The target is shikimate kinase from Actinomycetota: MAPRVILIGPMGSGKTTIGQLVASNLGIAFRDTDHVIEERAGKSVSDIFLEDGEDEFRILEKKVLRDELLSDDTVLALGGGAPISVDAQSALRAIASPVIYLDISLATVAPRIGFNRDRPLLLHNPRGQWQTLMEARRPIYESIADSVIDVNEKSESEIVSLVLEVLK

The starting antibody Fv, with its heavy (H:) and light (L:) chains each numbered sequentially: VH: QVQLVQSGAEVKKPGSSVKVSCKASGGTLNNVIINWVRQAPGQGLEWMGGIYHTEGFANYAQKFQGRVTITADKSTSTAYMELSSLRSEDTAVYYCARAVRFEFLMGPAFSVWGQGTTVTVSS VL: QSVLTQPPSASGTPGQRVTISCSGSSSNIGRSAINWYQQLPGTAPKLLIYDNDKRLSGVPDRFSGSKSGTSASLAISGLQSEDEADYYCAATDIPLSQFVFGGGIKLTVL

A model of the two together, with the target as the first chain:
């Protein structure tokens, strides 16, 4: 039992939207690890971080990923941090399912996730933090992905077509 | 769930210093910013500064620059705030509060607060 | 000295909708997220709203936040007696590189 396709990439890359459209096109279920985490916790990902902390989130994220990699014939979107641990990388390299990395730039992602350009660097800098985090994660995404799709300056229908082309 | 437990009330003389501790219970302070906020009697909240707990970098409100030192002990998950050259107007409740470093927030949100430490400065 | 301005008090009766305001500038509210805190007498502040309009888990849905330009509002619909508290808006002031609180507003439920 395994997903039909696995989508990875940073927050704002369109994994959920593109994944839902691909799943609809293929007539199969869509699953998202962040949504499953929220269902199990009974609260949003932001609230988990604010109330319980990142360590607790990562524990739950690992359990959810393990379970969702056993989902049968799904389109599976992974949260941005889900593929990063050594164990997650090993599982994703070993799985037969195609792993597709949706590659997005900061310029494209910023409006989607509401970043303010003038955030102070010393307290919170969500644009700078996104870039630093992405620089650390990009080599991992590239190493585990079977295909990379550049999503910048493309419509949702164009991106869906590229995903479907990878799957044929 | 993380709780912040602060050290007990202090009575100090003008010109002395006070050091307040803030210790995590039920978790760690990994990848968080510990902030210090004070509230004088009958007054509002006033941010004093904060520290990136893991890295040890502190940032201070301009009003307190030179009098406040914020530090972290990663091995004990404890942050400290030391205020020197105390004056009577430093009489206040001092709170520590946790802000998470998280890619999904547009600014600091203080989601967990300590119980507060009353510091009284009198001669 | 607060760079965010709030009226000193507001009041309402149970069941009413009240709106609590916060005024700032392009240096803070205009550029960064606003948060809202509730402080019951004798207790530490409690986060209600983050990122302008997102409720923390466990906060009743009668609380809602909004932001327009350099101003922000906290609305409380269906006012209840336990809503009597001090309310603070807060944001980052970018030129000062500081986190700032509003002066606070005392809400009385009649």
């Amino acid at each position: 039992m395994a997903p039909r396709v696995i989508l990875i990439g940073p927050m704002g890359s369109g994994k959920t939207t593109i994944g839902q459209l691909v799943a609809s096109n293929l007539g199969i279920a869509f699953r998202d690890t962040d949504h499953v985490i929220e269902e199990r916790a009974g609260k949003s990902v932001s609230d988990i971080f604010l109330e319980d902390g990142e360590d607790e989130f990562r524990i739950l994220e690992k359990k959810v990923l393990r379970d969702e990699l056993l989902s049968d014939d799904t389109v599976l979107a992974l949260g941005g941090g889900a593929p990063i641990s050594v164990d997650a990388q090993s599982a994703l390299r070993a799985i037969a399912s195609p792993v597709i990395y949706l590659d997005i730039s900061l310029a494209t992602v910023a409006p989607r996730i509401g970043f303010n350009r003038d955030r102070p660097l010393l307290l919170h800098n969500p644009r700078g933090q996104w870039q630093t985090l992405m620089e650390a994660r990009r080599p991992i995404y590239e190493s585990i992905a079977d295909s990379v799709i550049d999503v910048n300056e493309k419509s949702e229908s164009e991106i869906v077509s590229l995903v479907l082309e990878v799957l044929k | 769930q993380v709780q912040l437990v602060q050290s007990g009330a202090e009575v100090k003389k003008p010109g002395s210093s006070v050091k307040v501790s803030c210790k995590a219970s039920g978790g760690t302070l990994n990848n968080v910013i510990i902030n210090w906020v004070r509230q004088a009697p009958g007054q509002g909240l006033e941010w004093m500064g904060g520290i990136y707990h893991t890295e040890g970098f502190a940032n201070y409100a301009q009003k307190f620059q030179g009098r406040v030192t914020i530090t972290a002990d990663k091995s004990t998950s404890t942050a400290y705030m030391e205020l020197s050259s105390l004056r009577s107007e430093d009489t206040a409740v001092y709170y520590c509060a946790r802000a998470v470093r998280f890619e999904f927030l547009m600014g600091p949100a203080f989601s967990v607060w300590g119980q507060g430490t009353t510091v009284t400065v009198s001669s | 000295q607060s760079v965010l301005t709030q009226p000193p008090s507001a009041s309402g009766t149970p069941g009413q909708r009240v709106t609590i305001s916060c005024s700032g500038s392009s240096s803070n509210i205009g550029r960064s997220a606003i948060n809202w805190y509730q402080q019951l007498p004798g207790t530490a502040p409690k986060l209600l709203i983050y990122d302008n309009d997102k409720r923390l888990s466990g906060v009743p849905d009668r609380f809602s936040g909004s932001k327009s330009g350099t101003s922000a509002s906290l609305a409380i619909s269906g006012l209840q007696s336990e809503d009597e508290a001090d309310y603070y808006c807060a944001a980052t002031d970018i030129p000062l590189s500081q986190f700032v609180f509003g002066g606070g507003i005392k809400l009385t439920v009649l």

All structures and effects described here are computed predictions, and none has been tested in the laboratory.

## Candidate 1

Where does L:Ser57→Thr, in CDR-L2, stand relative to the starting design in binding the target?

It is predicted to be about level. Threonine keeps the hydroxyl and adds a methyl group, but neither version can be placed reliably on the target, so there are no contacts to compare. The starting design remains the parent, the best design so far, on which the next candidate is built.

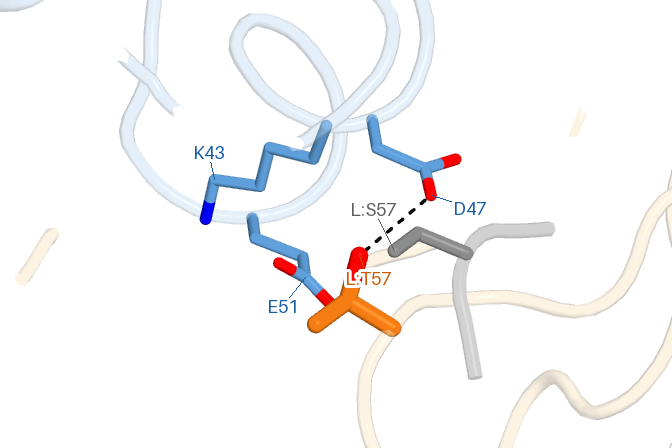
L:Ser57→Thr, with the old side chain in gray, the new one in orange, and target Lys43, Asp47 and Glu51 in blue. Throughout, dashed lines are the polar contacts of just the one model drawn; the description keeps to bonds found in a majority of the models.

## Candidate 2

Does H:Val100→Leu, in CDR-H3, do anything to binding at all?

Yes, it weakens predicted binding, and valine stays. Leucine is longer and branches farther from the backbone, but with the binding mode uncertain before and after, no contact explains the loss.

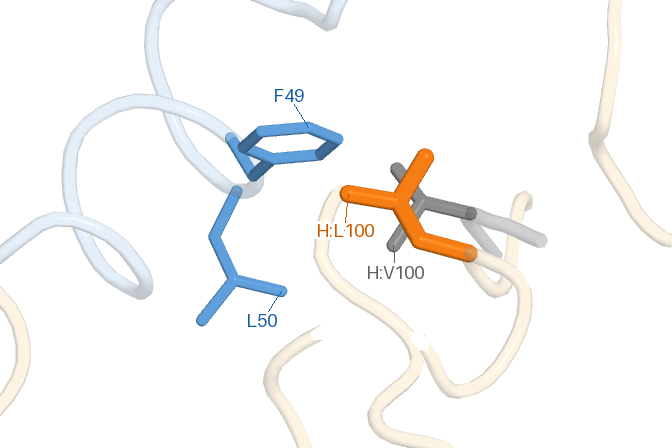
H:Val100→Leu, shown with target Phe49 and Leu50.

## Candidate 3

Does H:Arg98→Trp + H:Phe102→Met favor binding or disfavor it?

Neither, the prediction suggests. CDR-H3 trades a positive charge for a large ring at one position and a ring for a flexible chain at the other. The antibody still has no well-defined place on the target, and the parent is kept.

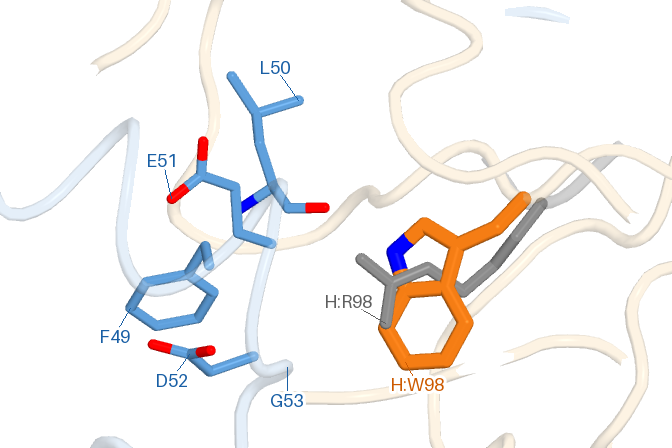
H:Arg98→Trp, shown with the target stretch from Phe49 to Gly53.

## Candidate 4

How does H:Arg98→Ile + L:Ile94→Leu compare with the parent?

The two are roughly even in modelled binding. Removing a charge from CDR-H3 and moving a side-chain branch in CDR-L3 leave the docking unresolved, and neither substitution is adopted.

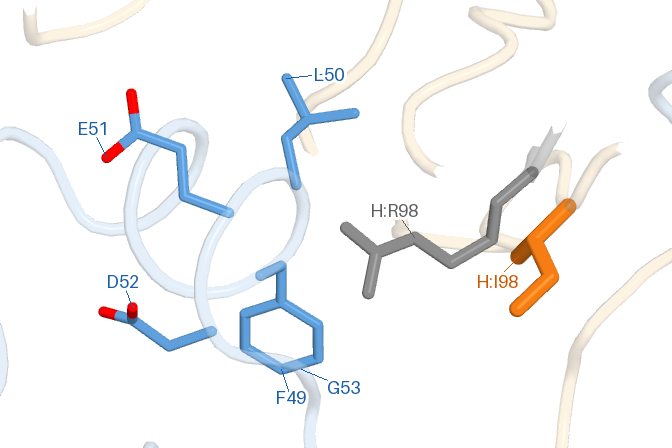
H:Arg98→Ile, with target Phe49, Leu50, Glu51, Asp52 and Gly53.

## Candidate 5

Does the framework substitution L:Tyr50→Leu make any difference to binding?

Yes, binding is predicted to weaken, so tyrosine stays. Leucine lacks both the aromatic ring and the hydrogen-bonding hydroxyl, though the structures are too uncertain to say which matters.

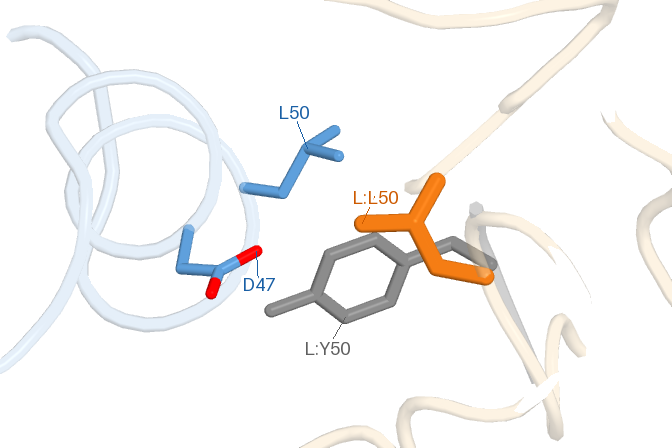
L:Tyr50→Leu, with the old binder laid onto the new pose and target Asp47 and Leu50 drawn.

## Candidate 6

Does H:Ser111→Thr, in CDR-H3, help binding or hinder it?

It hinders predicted binding and is dropped. An extra methyl group close to the backbone can restrict a loop, but there is no dependable model of either complex against which to check that idea.

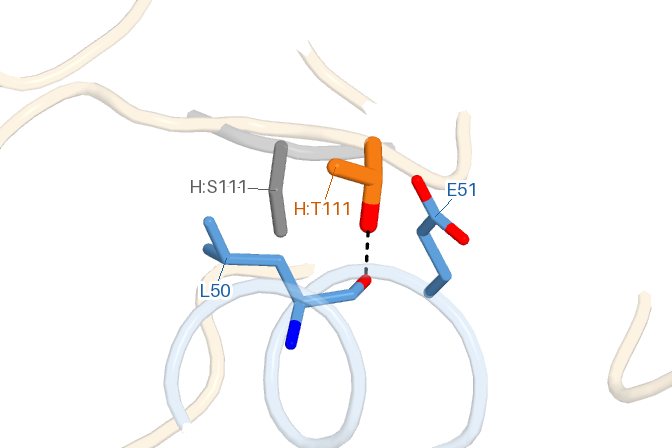
H:Ser111→Thr, shown with target Leu50 and Glu51.

## Candidate 7

Where does H:Phe102→Ser, in CDR-H3, stand relative to the parent?

It is far ahead in predicted binding and becomes the new parent. The antibody now takes a well-defined position, with H:Ser102 resting against Phe49 on a target helix. A small side chain may let the loop settle where phenylalanine is too bulky. That would also fit the lack of gain with the fairly large methionine in candidate 3, although a second substitution accompanies it there.

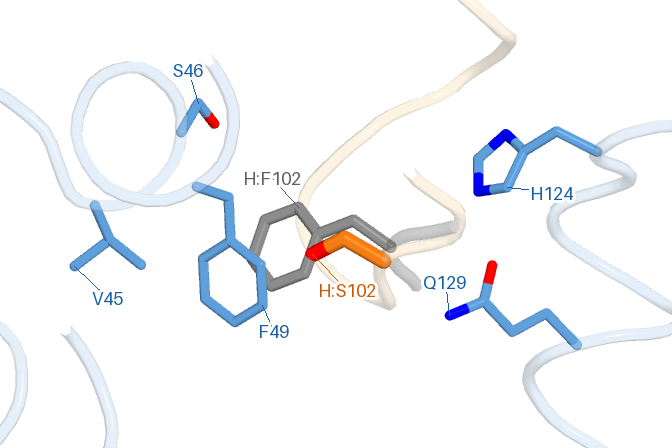
H:Phe102→Ser, with target Val45, Ser46, Phe49, His124 and Gln129.

## Candidate 8

Does H:Phe104→Asn, further along CDR-H3, affect binding at all?

Yes, it greatly weakens predicted binding, and the parent stands. The phenylalanine ring sits among target Met11, Asp34, Val45, Phe49 and Phe57, while its backbone hydrogen-bonds to target Ser46. With asparagine, the defined binding mode disappears. A small polar amide probably cannot fill this largely hydrophobic pocket.

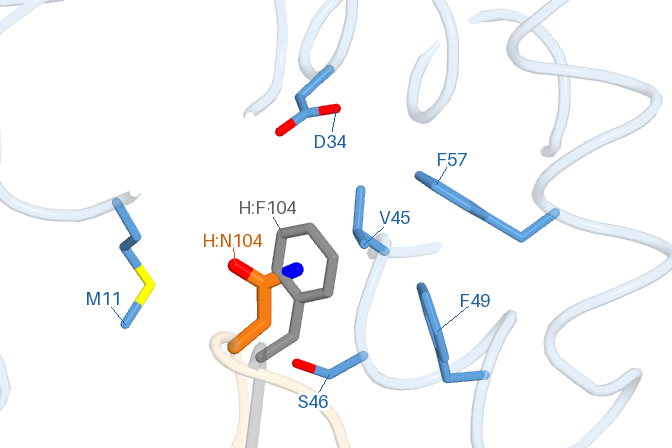
H:Phe104→Asn, with target Met11, Asp34, Val45, Ser46, Phe49 and Phe57.

## Candidate 9

Does the CDR-H3 pair H:Arg101→Met + H:Leu105→Ala favor binding or disfavor it?

It strongly disfavors modelled binding and is set aside. In the parent, H:Arg101 only grazes target His124 and Gln129, whereas H:Leu105 lies against target Ser46 and Leu50 and makes a backbone hydrogen bond to target His124. The candidate cannot be docked with confidence. Losing the leucine's packing is a plausible cause, but the two effects cannot be separated.

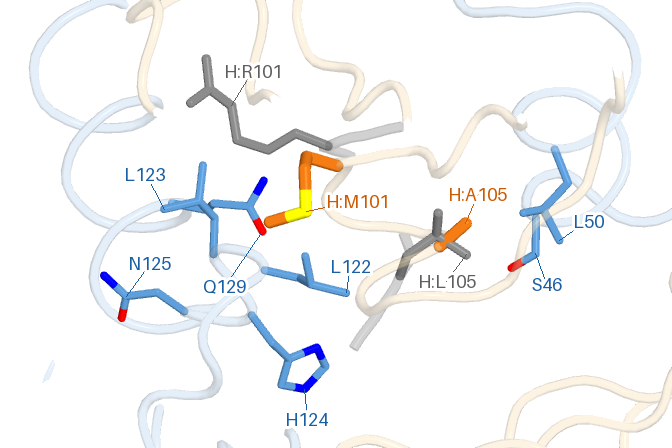
H:Arg101→Met + H:Leu105→Ala, with target residues including Ser46, Leu50, His124 and Gln129.

## Candidate 10

How does H:Met106→Ser + L:Ser97→Lys fare against the parent?

It falls behind in predicted binding and is not kept. Before and after, position H:106 in CDR-H3 merely brushes target His124 and Pro126, as L:97 in CDR-L3 does target Leu122. The losses lie elsewhere: H:Phe57 no longer packs against target Leu122, nor H:Leu105 against target Ser46, nor H:Pro108 against target His124. One or both substitutions may therefore shift the surrounding loops.

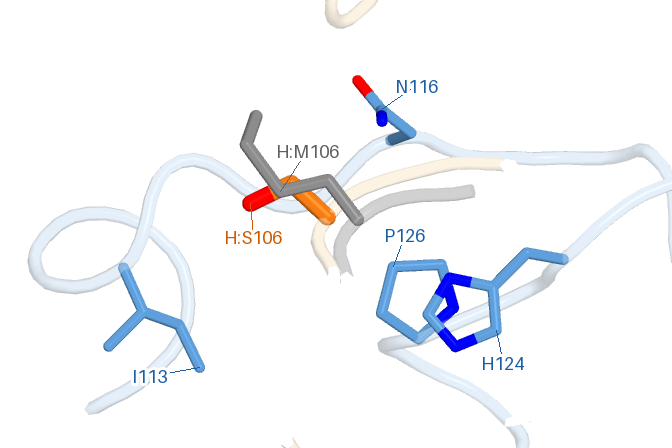
H:Met106→Ser, with target Ile113, Asn116, His124 and Pro126.

## Candidate 11

Does H:Leu105→Gly + L:Leu56→Asn do anything to binding?

Yes, computed binding drops sharply, and both leucines stay. In the parent they meet the same helical patch, H:Leu105 at target Ser46 and Leu50, and L:Leu56, from CDR-L2, at target Leu50 and Glu51. Without them the antibody's placement becomes uncertain. Covering target Leu50 with nonpolar side chains seems valuable, and glycine may also loosen CDR-H3, but neither substitution is tested alone.

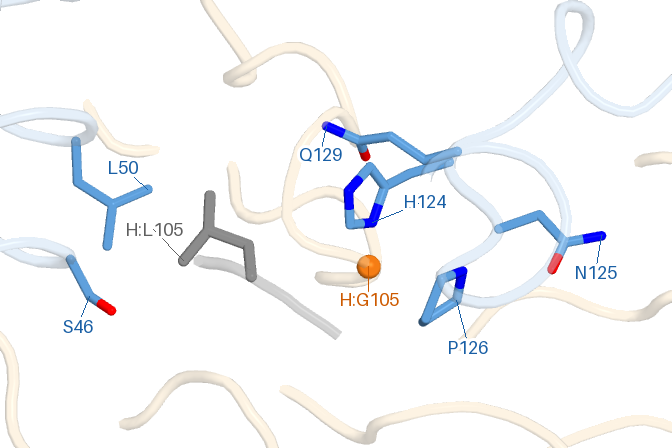
H:Leu105→Gly, with the variant laid onto the earlier design's pose and target residues including Ser46, Leu50 and His124.

## Candidate 12

Does L:Asp93→Tyr + L:Gln98→Phe work for binding or against it?

Against it, according to the prediction, so the parent is retained. Two polar CDR-L3 residues become bulky aromatics, but neither position touches the target consistently in either design. The contacts do not explain the decline.

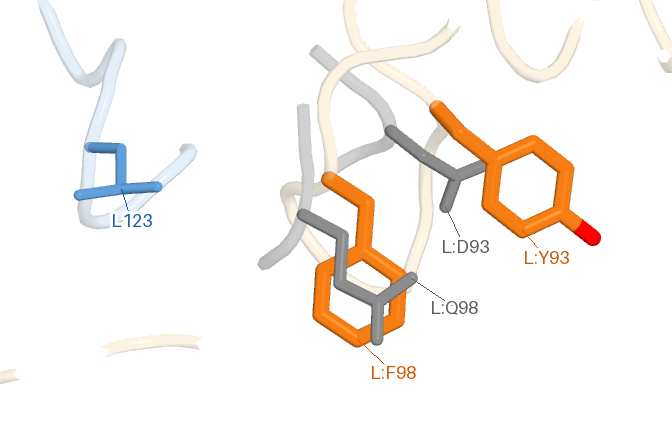
L:Asp93→Tyr + L:Gln98→Phe, shown with target Leu123.

## Candidate 13

Where does H:Tyr52→Asp + L:Gln98→Glu stand relative to the parent?

It is about level in predicted binding, and the parent stays. H:Tyr52, in CDR-H2, leans on target Leu122 and hydrogen-bonds to the backbone of target Leu122 and Leu123. Aspartate keeps none of this, and position L:98 makes no lasting contact either way. New packing between H:Val100 and target Leu50 may compensate, or the tyrosine's contacts may be worth less than they appear.

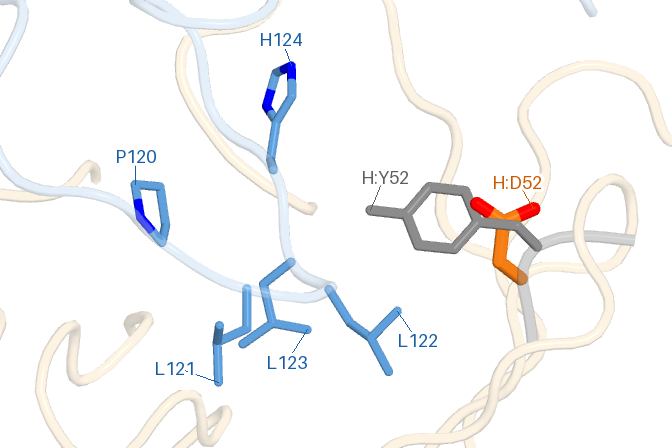
H:Tyr52→Asp, with the target stretch from Pro120 to His124.

## Candidate 14

Does H:Phe104→Tyr + L:Arg31→Ser change binding at all?

Yes, it strengthens predicted binding, and both substitutions pass into the new parent. Tyrosine keeps the ring's pocket contacts and the backbone bond to target Ser46, and adds a hydrogen bond to target Asp34. In CDR-L1, serine gives up the arginine's faint contact with target Phe115. Elsewhere, H:Leu105 loses its backbone bond to target His124. Giving the pocket's carboxylate a hydroxyl partner is a likely source of the gain, though the light-chain change may contribute.

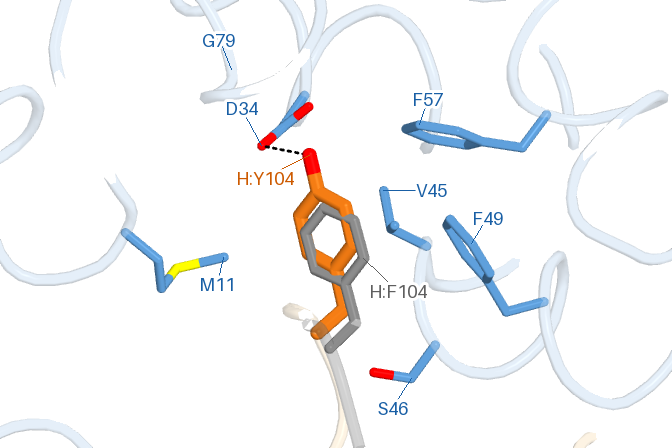
H:Phe104→Tyr, with target residues including Met11, Asp34, Val45, Phe49 and Phe57.

## Candidate 15

Does L:Tyr50→Ala + L:Ser57→Tyr favor binding or disfavor it?

It heavily disfavors predicted binding and is discarded. L:Tyr50 hydrogen-bonds to target Ser44 and Asp47 and rests on target Ser46 and Leu50, all of which alanine forfeits. L:Ser57 touches target Asp47 and bonds to it through its backbone, whereas tyrosine there lies against target Glu51 instead. H:Leu105 also loses its packing with target Ser46, and L:Leu56 with target Glu51. Together the substitutions appear to dismantle the polar network around target Asp47.

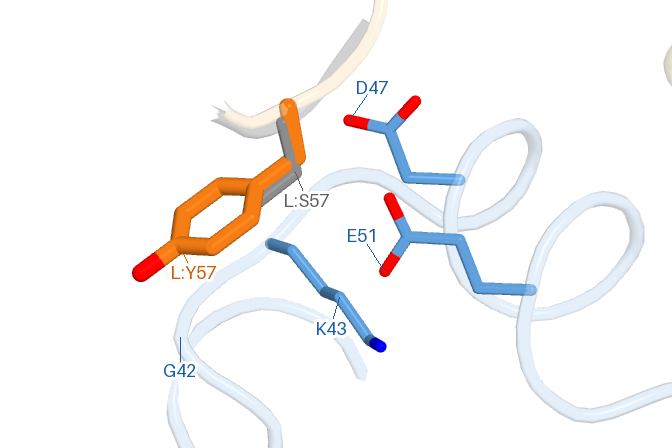
L:Ser57→Tyr, with target Gly42, Lys43, Asp47 and Glu51.

## Candidate 16

How does H:Arg101→Gly, in CDR-H3, compare with the parent?

It trails in modelled binding, so arginine stays. A glancing contact with target Gln129 gives way to an equally faint one with target Phe49, which hardly explains the result. Glycine's flexibility may make the loop's bound shape costlier to hold.

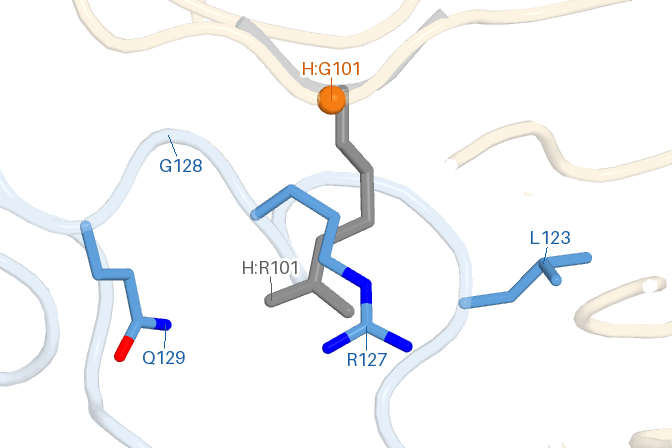
H:Arg101→Gly, with target Leu123, Arg127, Gly128 and Gln129.

## Candidate 17

Does H:Pro108→Trp + L:Ile94→Asp have any effect on binding?

Yes, binding is predicted to strengthen, and both are carried forward. In CDR-H3, proline's contact with target His124 is replaced by a tryptophan that packs against target Leu123 and hydrogen-bonds to its backbone. In CDR-L3, isoleucine simply rests on target Arg117, while aspartate forms salt bridges with target Arg117 and Arg119.

Elsewhere, H:Thr28 gains a backbone hydrogen bond to target Asp55 and L:Ser57 reaches target Lys43, while H:Val100 loses its packing with target Phe49. Both new side chains seem to suit a target loop that combines positive charges with leucines, and neither can be given sole credit.

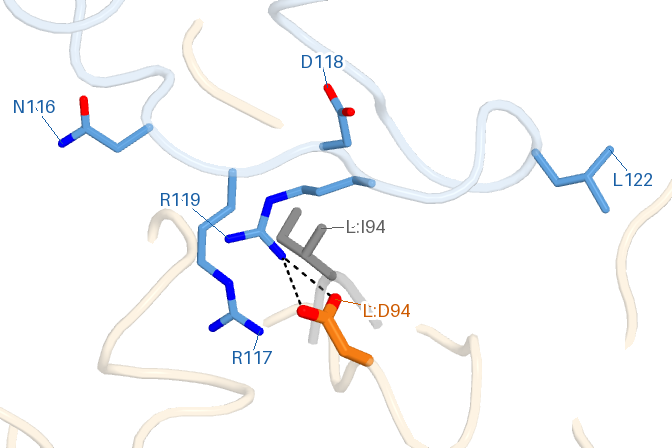
L:Ile94→Asp, with target Asn116, Arg117, Asp118, Arg119 and Leu122.

## The resulting design

Which design comes out best overall?

Candidate 17 does, with a confidently modelled interface and predicted binding far better than at the start. It carries H:Phe102→Ser + H:Phe104→Tyr + H:Pro108→Trp + L:Arg31→Ser + L:Ile94→Asp.

Its sequence is: VH: QVQLVQSGAEVKKPGSSVKVSCKASGGTLNNVIINWVRQAPGQGLEWMGGIYHTEGFANYAQKFQGRVTITADKSTSTAYMELSSLRSEDTAVYYCARAVRSEYLMGWAFSVWGQGTTVTVSS VL: QSVLTQPPSASGTPGQRVTISCSGSSSNIGSSAINWYQQLPGTAPKLLIYDNDKRLSGVPDRFSGSKSGTSASLAISGLQSEDEADYYCAATDDPLSQFVFGGGIKLTVL

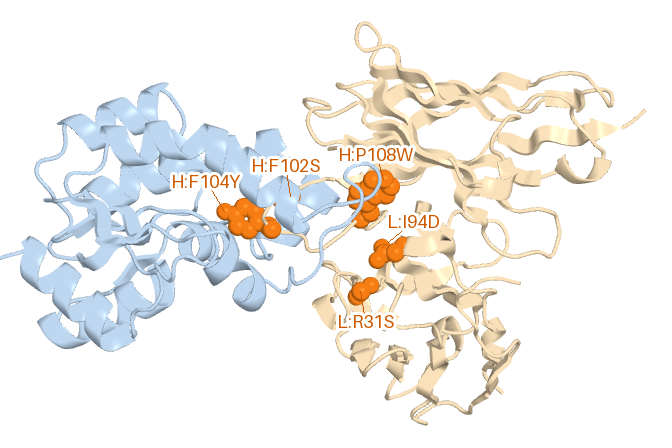
The whole final complex, with the target in pale blue, the binder in pale orange, and side chains that differ from the start as orange spheres.

What does this target want from a binder?

The predictions favor a CDR-H3 with a small residue at H:102, next to target Phe49, and an aromatic ring at H:104, in the pocket lined by target Met11, Val45, Phe49 and Phe57. Both preferences rest on single substitutions with large effects. Tyrosine at H:104 also offers a hydrogen bond to target Asp34.

Mostly on the evidence of paired substitutions, they also favor leucines at H:105 and L:56 around target Leu50, and tyrosine at L:50 with serine at L:57 around target Asp47. Along the target loop from Arg117 to Leu123, the preferred combination is an acidic residue at L:94 for the arginines and tryptophan at H:108 for Leu123.

They argue against phenylalanine at H:102, a small polar residue at H:104, and stripping away the side chains that cover target Leu50. Positions with little direct contact also deserve care: predicted binding falls with glycine at H:101, with serine at H:106 plus lysine at L:97, and with aromatics at both L:93 and L:98.